A phenylalanine sits in the middle of the binding site on this target, a WxL domain-containing protein, in a short stretch flanked by an aspartate and a glutamate. The binder is a nanobody (VHH) of 114 residues.

Target sequence: MKKSMSLLAVTLLAASTFALSTTTTKAATDDLNNESTANFTVSAKEDPDNPDPEDPDSGKLVLKSVPTFSAGTFVVSKVYNGFTNETLETSNNLEVADNRIKGSDWNLDLNMGSFQDESSNRLIGATLAFTAQHDLFGEKAVSVTDDGTDTVLNNAAVQHGNFILAINNPTLSMNANGSAIVADNSHYAASLDWTLSSGAPAAEEL

Starting nanobody: QVQLVESGGGLVQAEGSLRLSCLVSGDVFSTGALGWYRQAPGKQREFVARILYSGNIEYADSVRGRFTISKDNSKKTLYLQMGSLQPEDTAVYYCRLNNFGSYWGQGTQVTVSS

Backbone model:
């Protein structure tokens, strides 16, 4: 058995680049005036010899957390007849960290499986919808059907830093499942696979 | 279909001024962050200024106090007023709309002679 359920794809830090930078300021020196410098060095990755805590995300592109969506209890008639836009509760943040030196554009994709109970009885025709929002990126309506994929963010230009994307108005809709075998107190879940990918160079035009 | 079309670039002498415009089509003007970026020869594209989705404005340190970003919602146009131009400001200037997709204009050349 090899069901690989990946909550994230993480680009490992490929290479450390140590930028040695000396800021040189030209200035006049005389009996009453003198100059000095202040400087520091930037490391792409954590220094294993550093005794102090540091940002574990330094030098990396990381999908730090993904949300879980929960609905309450539905009466069985909703399952048989279908429903639209039932409100979900969200837990955990959707957080991306891009602390690479340079780096390429990246995308965030979401795939949803089908809803299944503990006995693998399926419900068909689910749609998860929400609006992703961040001040740097605006708003995006996301709508993912069961066994489908949608793109949450196409980031064409690199913007470094940590980002928490707001998840607004999450809803679940479901087509009628009038032939479903539903036991009292059934629990249905669908897998959500979030994929953060770093852009490959564009295919060469021939 | 979304298009961003820049205009207003050209040749200007040091200490001069230019105003760049970016017309956004496709009824998406208010859907995201709007900004200006630039790419000098041999350099990577860099951030210049943007109006965030909230309306907050950010500037790169290199242009703060010299450049002013603004927009006109009725004309669907983003502006960059560039003052006190220096040769180091020579670049292709790009307009960008980011609304969880990323849209770029074709760029407009700004050349500042000494």
């Amino acid at each position: 058995m090899k069901k690989s359920m990946s909550l994230l794809a993480v680009t490992l830090l490929a290479a450390s680049t140590f930028a040695l930078s000396t800021t040189t300021t030209k200035a006049a020196t005389d009996d009453l005036n003198n100059e000095s410098t202040a400087n520091f060095t930037v490391s792409a990755k954590e220094d294993p010899d550093n005794p102090d805590p540091e940002d574990p995300d330094s030098g990396k592109l990381v999908l730090k957390s993904v949300p879980t969506f929960s609905a309450g209890t539905f009466v069985v008639s909703k399952v048989y007849n279908g429903f639209t836009n039932e409100t979900l509760e969200t837990s955990n943040n959707l957080e991306v960290a891009d602390n690479r030196i340079k780096g390429s554009d990246w995308n965030l994709d979401l795939n949803m499986g089908s809803f299944q109970d503990e006995s693998s009885n399926r419900l068909i025709g689910a749609t998860l919808a929400f609006t992703a929002q961040h001040d740097l990126f605006g708003e995006k309506a996301v709508s993912v059907t069961d066994d489908g994929t949608d793109t949450v963010l196409n980031n064409a230009a690199v913007q470094h830093g940590n980002f928490i994307l707001a998840i607004n108005n999450p809803t679940l809709s479901m087509n009628a499942n009038g032939s479903a075998i539903v036991a009292d107190n059934s629990h249905y879940a669908a897998s959500l696979d979030w994929t953060l990918s770093s852009g490959a160079p564009a295919a060469e035009e021939l | 279909q979304v298009q961003l079309v820049e205009s207003g670039g050209g040749l200007v002498q040091a200490e001069g001024s230019l105003r760049l415009s970016c017309l956004v089509s496709g009824d998406v003007f208010s859907t995201g962050a709007l900004g200006w970026y630039r790419q000098a020869p041999g350099k990577q594209r860099e951030f210049v200024a943007r109006i965030l989705y909230s309306g907050n404005i950010e500037y790169a340190d290199s242009v703060r106090g010299r450049f002013t970003i603004s927009k006109d919602n009725s004309k669907k146009t983003l502006y960059l007023q560039m003052g006190s131009l220096q040769p180091e400001d020579t670049a292709v200037y790009y307009c960008r709309l980011n609304n969880f997709g990323s849209y770029w204009g074709q760029g407009t050349q700004v050349t500042v002679s000494s």

All structures and binding effects here are computed predictions, not experimental findings. Numbering runs sequentially along each chain and follows no antibody scheme.

At the start, the nanobody's CDR2 lies against target Asp135, its CDR1 meets target Glu139, and its CDR3 covers target Phe137. Each candidate is built on the best design so far, called the reference, and compared with it.

## Candidate 1: T31R and N98I

The T31R, N98I variant is set against the starting design, and its predicted binding is superior. In CDR1, Arg31 keeps threonine's backbone hydrogen bond with target Glu139 and adds packing on that oppositely charged residue. In CDR3, Ile98 rests on target Phe137 as asparagine does, but offers the ring a nonpolar surface. Binder Asn99 and Gly101 gain hydrogen bonds to the backbones of target Glu139 and Asn154, respectively. Either substitution could be responsible, and both enter the new reference.

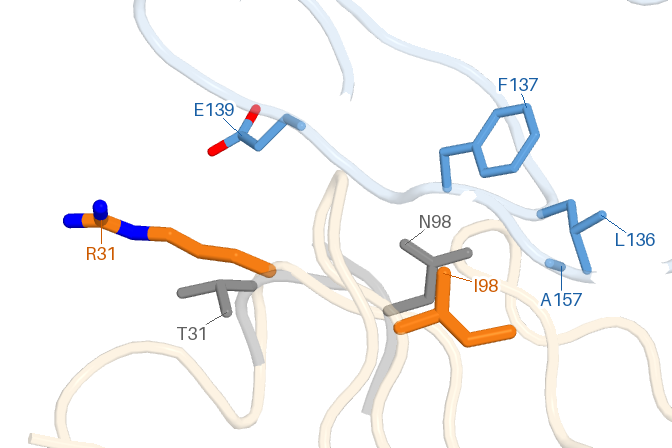
T31R and N98I near target Phe137 and Glu139, with old side chains gray, new ones orange and target residues blue. Only one of the repeated predictions is pictured each time, with dashes for its possible hydrogen bonds; the text goes by what most predictions agree on, which may be fewer bonds.

## Candidate 2: Y53F and F100S

With Y53F and F100S in place, predicted binding falls sharply, and no reliable pose emerges. In the reference, Tyr53 of CDR2 hydrogen-bonds to target Glu139, while Phe100 of CDR3 nestles among target Ala132, Gln133, Phe137 through Lys140, Leu153 and Leu165. The pair removes a hydroxyl and a well-packed ring, and their costs cannot be separated. Neither substitution is kept.

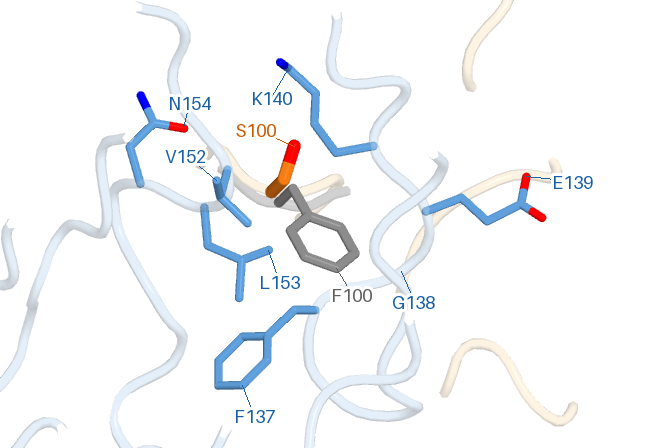
F100S beside target Phe137, Lys140 and Leu153.

## Candidate 3: L52M

Binding is modelled for L52M, which hurts it badly. Leu52 in CDR2 lies against target Asp135 and Leu136, but the methionine variant cannot be placed with confidence. Since methionine is also hydrophobic, leucine's shorter, branched shape may be what matters. Leu52 stays.

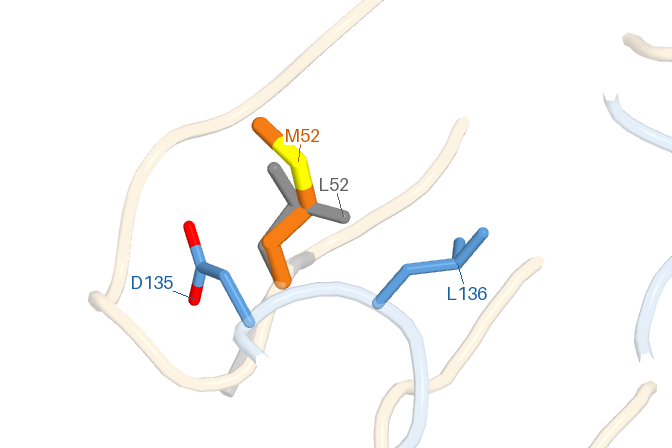
L52M laid onto the reference pose, beside target Asp135 and Leu136.

## Candidate 4: L52E

Introduced into the reference, L52E greatly loosens predicted binding and is dropped. The model settles on no dependable arrangement. In leucine's place, glutamate would bring a negative charge close to target Asp135 and a polar group to target Leu136, both plausibly unfavorable.

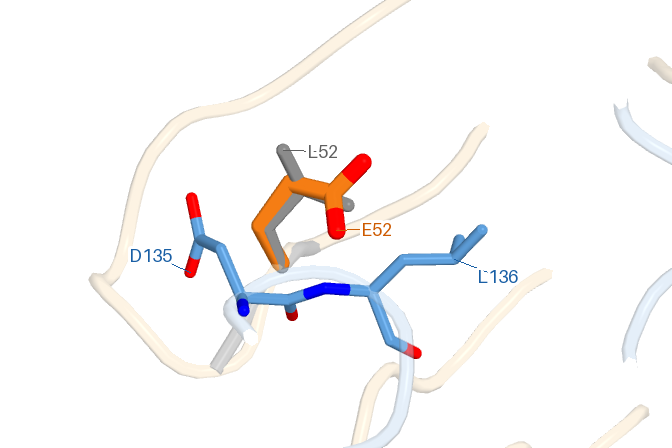
L52E overlaid on the reference pose, next to target Asp135 and Leu136.

## Candidate 5: A33Y

A33Y against the reference: computed binding is far worse. Ala33 in CDR1 only grazes target Asp135 and Leu136, and the tyrosine variant has no trustworthy pose. Light contact need not mean spare room, and a large ring may crowd this target loop. Alanine is retained.

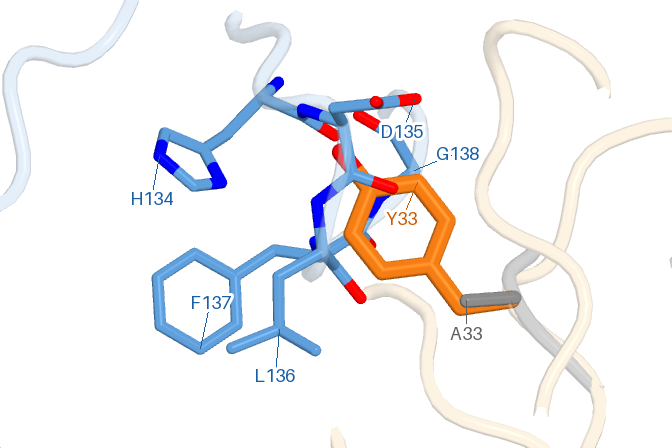
A33Y placed on the reference pose, along target His134 through Gly138.

## Candidate 6: F100G

What F100G does is reduce predicted binding severely, leaving the complex poorly defined. Glycine removes the entire side chain that fits among target Phe137, Leu153 and Leu165, and may also make CDR3 more flexible. As a lone substitution, it ties the loss directly to binder position 100. The reference stands.

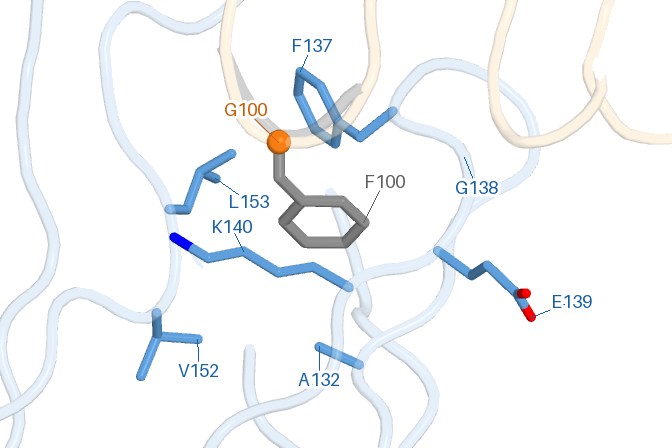
F100G laid onto the reference pose, among target Ala132, Phe137 and Leu153.

## Candidate 7: L52F and F100D

Set against the reference, the L52F, F100D variant is far inferior in predicted binding and is discarded. With no reliable pose, only the old contacts offer clues. Phe52 would add bulk against target Asp135 and Leu136, and Asp100 would put a charge into largely nonpolar surroundings. Either could account for the loss.

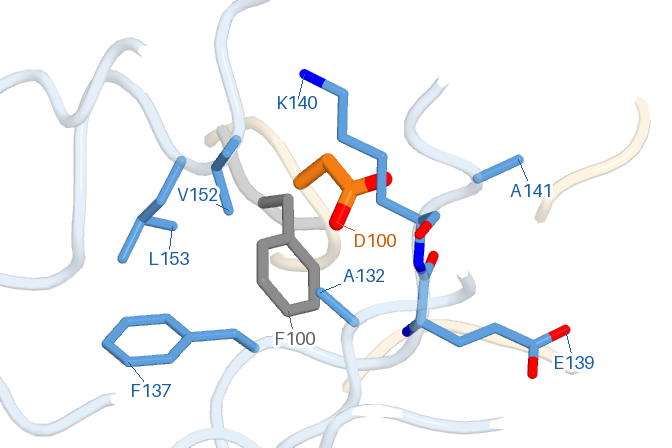
F100D overlaid on the reference pose, near target Phe137, Glu139 and Lys140.

## Candidate 8: S54K and S102R

With S54K and S102R in place, expected binding drops steeply, and the nanobody's placement becomes uncertain. Ser54 in CDR2 hydrogen-bonds to target Asp135, whereas Ser102 in CDR3 just brushes target Asn155. Lysine complements aspartate in charge but may be too long to reproduce serine's close fit. Arginine's share is unknown, and both serines stay.

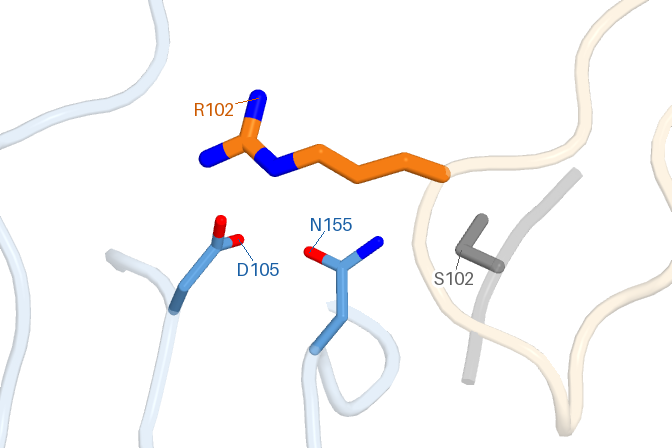
S102R placed on the reference pose, with target Asp105 and Asn155.

## Candidate 9: F100V and S102Y

Binding is computed for F100V with S102Y, and the pair harms it greatly. No convincing complex forms in the model. Valine is hydrophobic but probably too short to cover the surface that binder Phe100 reaches, while tyrosine adds bulk near target Asn155. The effects are entangled, and neither substitution goes forward.

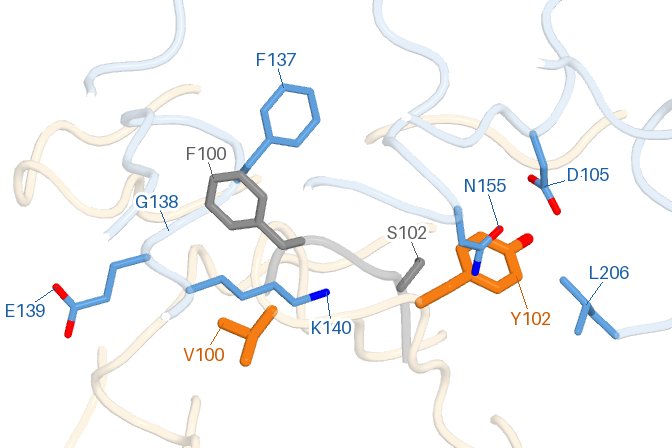
F100V and S102Y laid onto the reference pose, near target Phe137, Lys140 and Asn155.

## Candidate 10: I98L

Built into the reference, I98L weakens predicted binding by a wide margin. Binder Ile98 leans on target Phe137, and the leucine variant yields no secure pose. Moving the side chain's branch point may disturb packing or the shape of CDR3, but the contacts do not explain so large an effect. Ile98 remains.

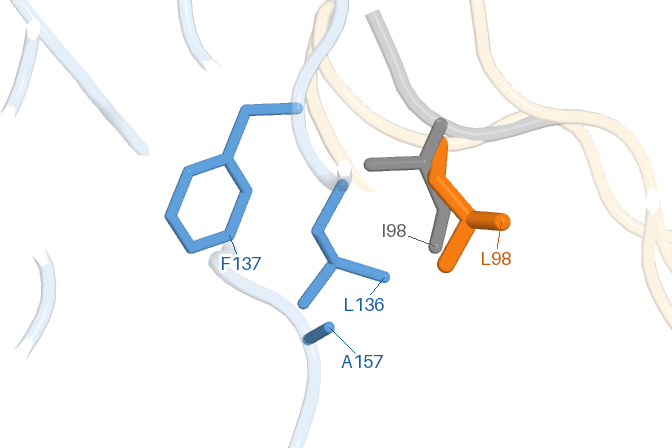
I98L overlaid on the reference pose, beside target Leu136, Phe137 and Ala157.

## Candidate 11: F100Y

F100Y versus the reference: modelled binding is much worse, with no dependable pose. Tyrosine adds only a hydroxyl to the ring lodged among target Ala132, Leu153 and Leu165. That suggests the space at the ring's tip lacks room or a partner for a polar group. Phe100 is kept.

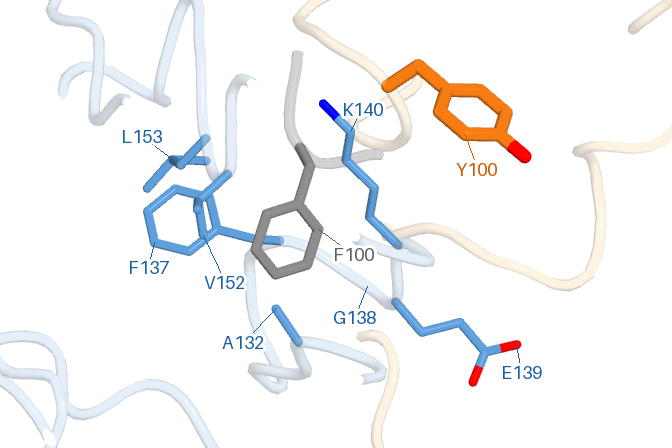
F100Y placed on the reference pose, among target Ala132, Phe137 and Leu153.

## Candidate 12: R96W

What R96W does is boost predicted binding. At the base of CDR3, Arg96 contacts target Ala157, while Trp96 lies against neighboring Val158. A broad aromatic face probably suits this nonpolar piece of target loop better than a charged group. Although binder Leu52 loses its packing on target Leu136, this candidate becomes the reference.

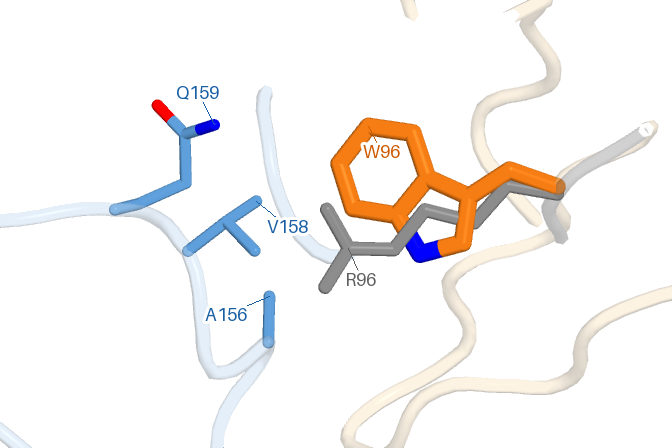
R96W near target Ala156, Val158 and Gln159, with the old binder laid onto the new pose.

## Candidate 13: L52V and Y53R

Compared with the reference, the L52V, Y53R variant proves far inferior in computed binding. Binder Val52 still touches target Asp135. Binder Arg53 keeps tyrosine's packing partners and turns the hydrogen bond with target Glu139 into a salt bridge, but loses a hydrogen bond to Asp135. That loss, the missing ring or the smaller valine could each contribute. The reference is unchanged.

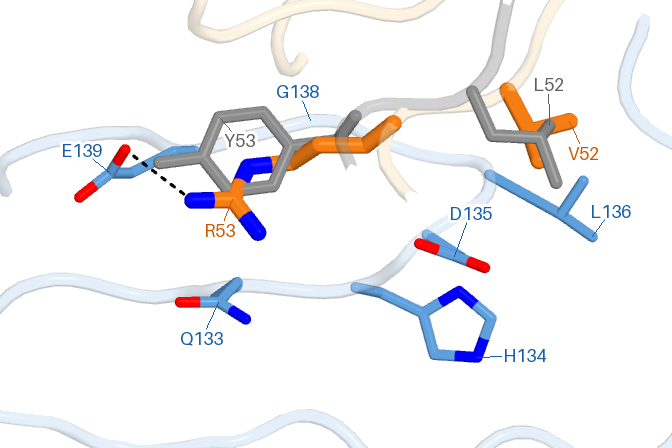
L52V and Y53R beside target Gln133, Asp135, Leu136 and Glu139.

## Candidate 14: R31E

With R31E in place, predicted binding falls a long way. Binder Arg31 has packing and a backbone hydrogen bond with target Glu139, but Glu31 merely skims it, plausibly because like charges repel. Binder Asn99 also loses its bond to Glu139, and Phe100 loses its backbone bond with target Phe137 and its contact with target Leu165. New contacts between binder Ala33 and target Leu136 do not compensate, so Arg31 stays.

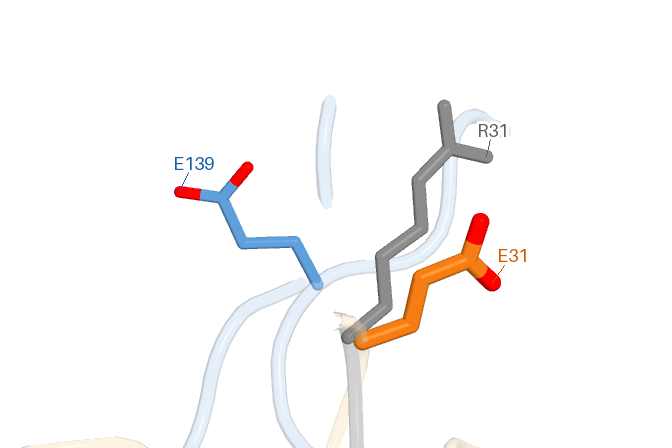
R31E next to target Glu139.

## Candidate 15: F100W

Binding is modelled for F100W, which hurts it. Binder Trp100 reaches the same target residues as phenylalanine, keeps the backbone pairing with Phe137, and adds hydrogen bonds to the backbones of target Phe137 and Gly138. The contacts alone do not explain the decline, though the larger ring may fit less comfortably. The reference keeps Phe100.

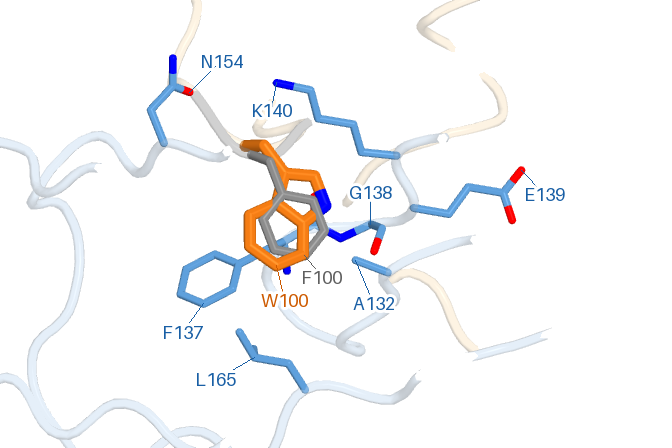
F100W among target Ala132, Phe137, Gly138 and Leu165.

## Candidate 16: G101D

Introduced into the reference, G101D tightens predicted binding. Gly101 in CDR3 makes only glancing contact with target Asn154 through Ala156. Aspartate packs against target Lys140 and Asn154 and forms a salt bridge with the lysine, a likely source of the gain. Binder Phe100 now also reaches target His134 and Val152, and binder Leu52 regains target Leu136, although binder Asn99 loses its bond to target Glu139. Asp101 joins the reference.

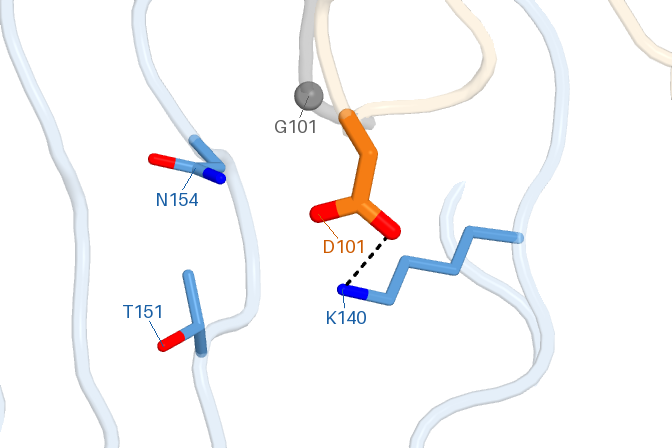
G101D near target Lys140, Thr151 and Asn154, with the old binder laid onto the new pose.

## Candidate 17: S102F

S102F against the reference: predicted binding is worse. In this reference, binder Ser102 pairs its backbone with target Asn154, and both touches target Asn155 and hydrogen-bonds to its backbone. Phe102 instead lies on target Ala156 and Val158, and the pose shifts. The new nonpolar contact apparently does not repay the lost hydrogen bonds, so serine stays.

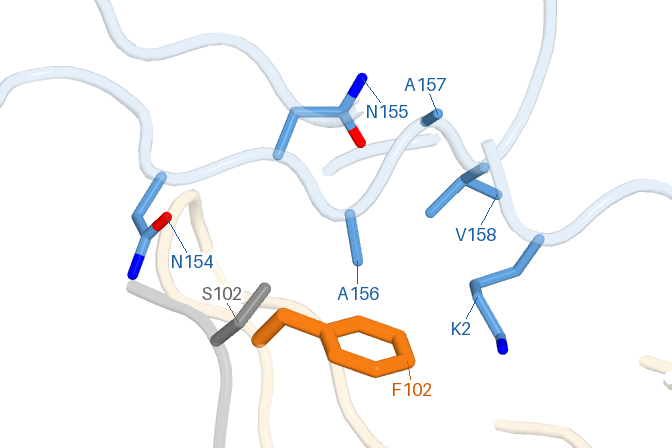
S102F alongside target Asn154 through Val158.

## Candidate 18: Y53R

What Y53R does on its own is reduce expected binding, and it is not kept. Binder Arg53 retains the packing on target Gln133, Asp135, Gly138 and Glu139 and the backbone bonds with Asp135, while a salt bridge replaces the hydrogen bond to Glu139. Tyrosine's rigid ring may simply fit this surface better. The milder loss than in candidate 13 hints that L52V adds harm there, although the references differ.

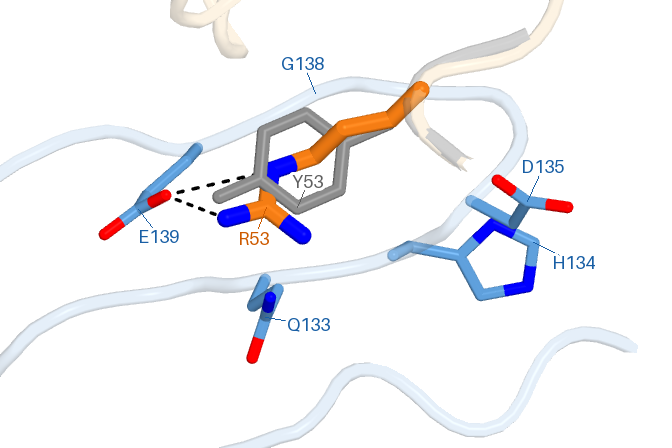
Y53R beside target Gln133, Asp135 and Glu139.

## The resulting design

The best design is candidate 16, carrying T31R, R96W, N98I and G101D. Its predicted binding is far better than that of the start, and its modelled interface is moderately confident.

Final nanobody: QVQLVESGGGLVQAEGSLRLSCLVSGDVFSRGALGWYRQAPGKQREFVARILYSGNIEYADSVRGRFTISKDNSKKTLYLQMGSLQPEDTAVYYCWLINFDSYWGQGTQVTVSS

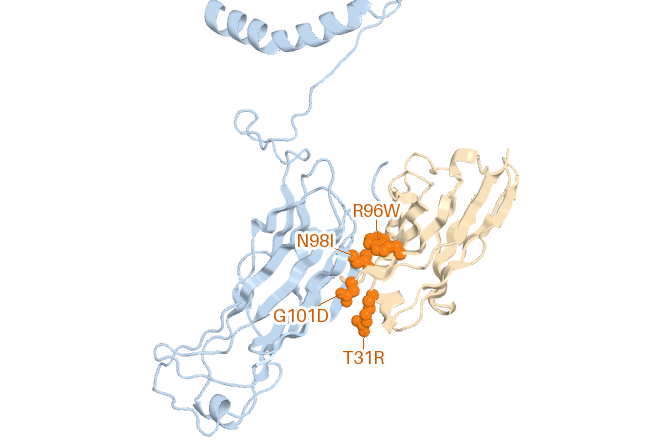
The whole final complex, with the target pale blue, the binder pale orange and side chains that differ from the start as orange spheres.

## What this target wants

The predictions favor a CDR3 built around Phe100, whose ring fits among target Ala132, Phe137, Leu153 and Leu165. Around it they favor isoleucine at 98 against target Phe137, an acidic residue at 101 for target Lys140, a small hydrogen-bonding serine at 102, and tryptophan at 96 by the target's nonpolar loop, where it contacts Ala157 in the final model.

In CDR1 and CDR2, they favor arginine at 31, which ends in a salt bridge with target Glu139, a small residue at 33, and Leu52, Tyr53 and Ser54 around target Asp135. Support for Ser54 rests on its contacts and a paired substitution. Binder Arg45 and Arg50 also meet target Asp105 and Gln159, respectively, but are untested.

The predictions argue against acidic side chains facing target Asp135 or Glu139, against large rings at binder positions 33 and 102, and against trading Tyr53 for arginine, despite the salt bridge. Even the conservative substitutions L52M, I98L and F100Y carry large predicted losses, so the hydrophobic positions appear to need a particular shape as well as nonpolar chemistry.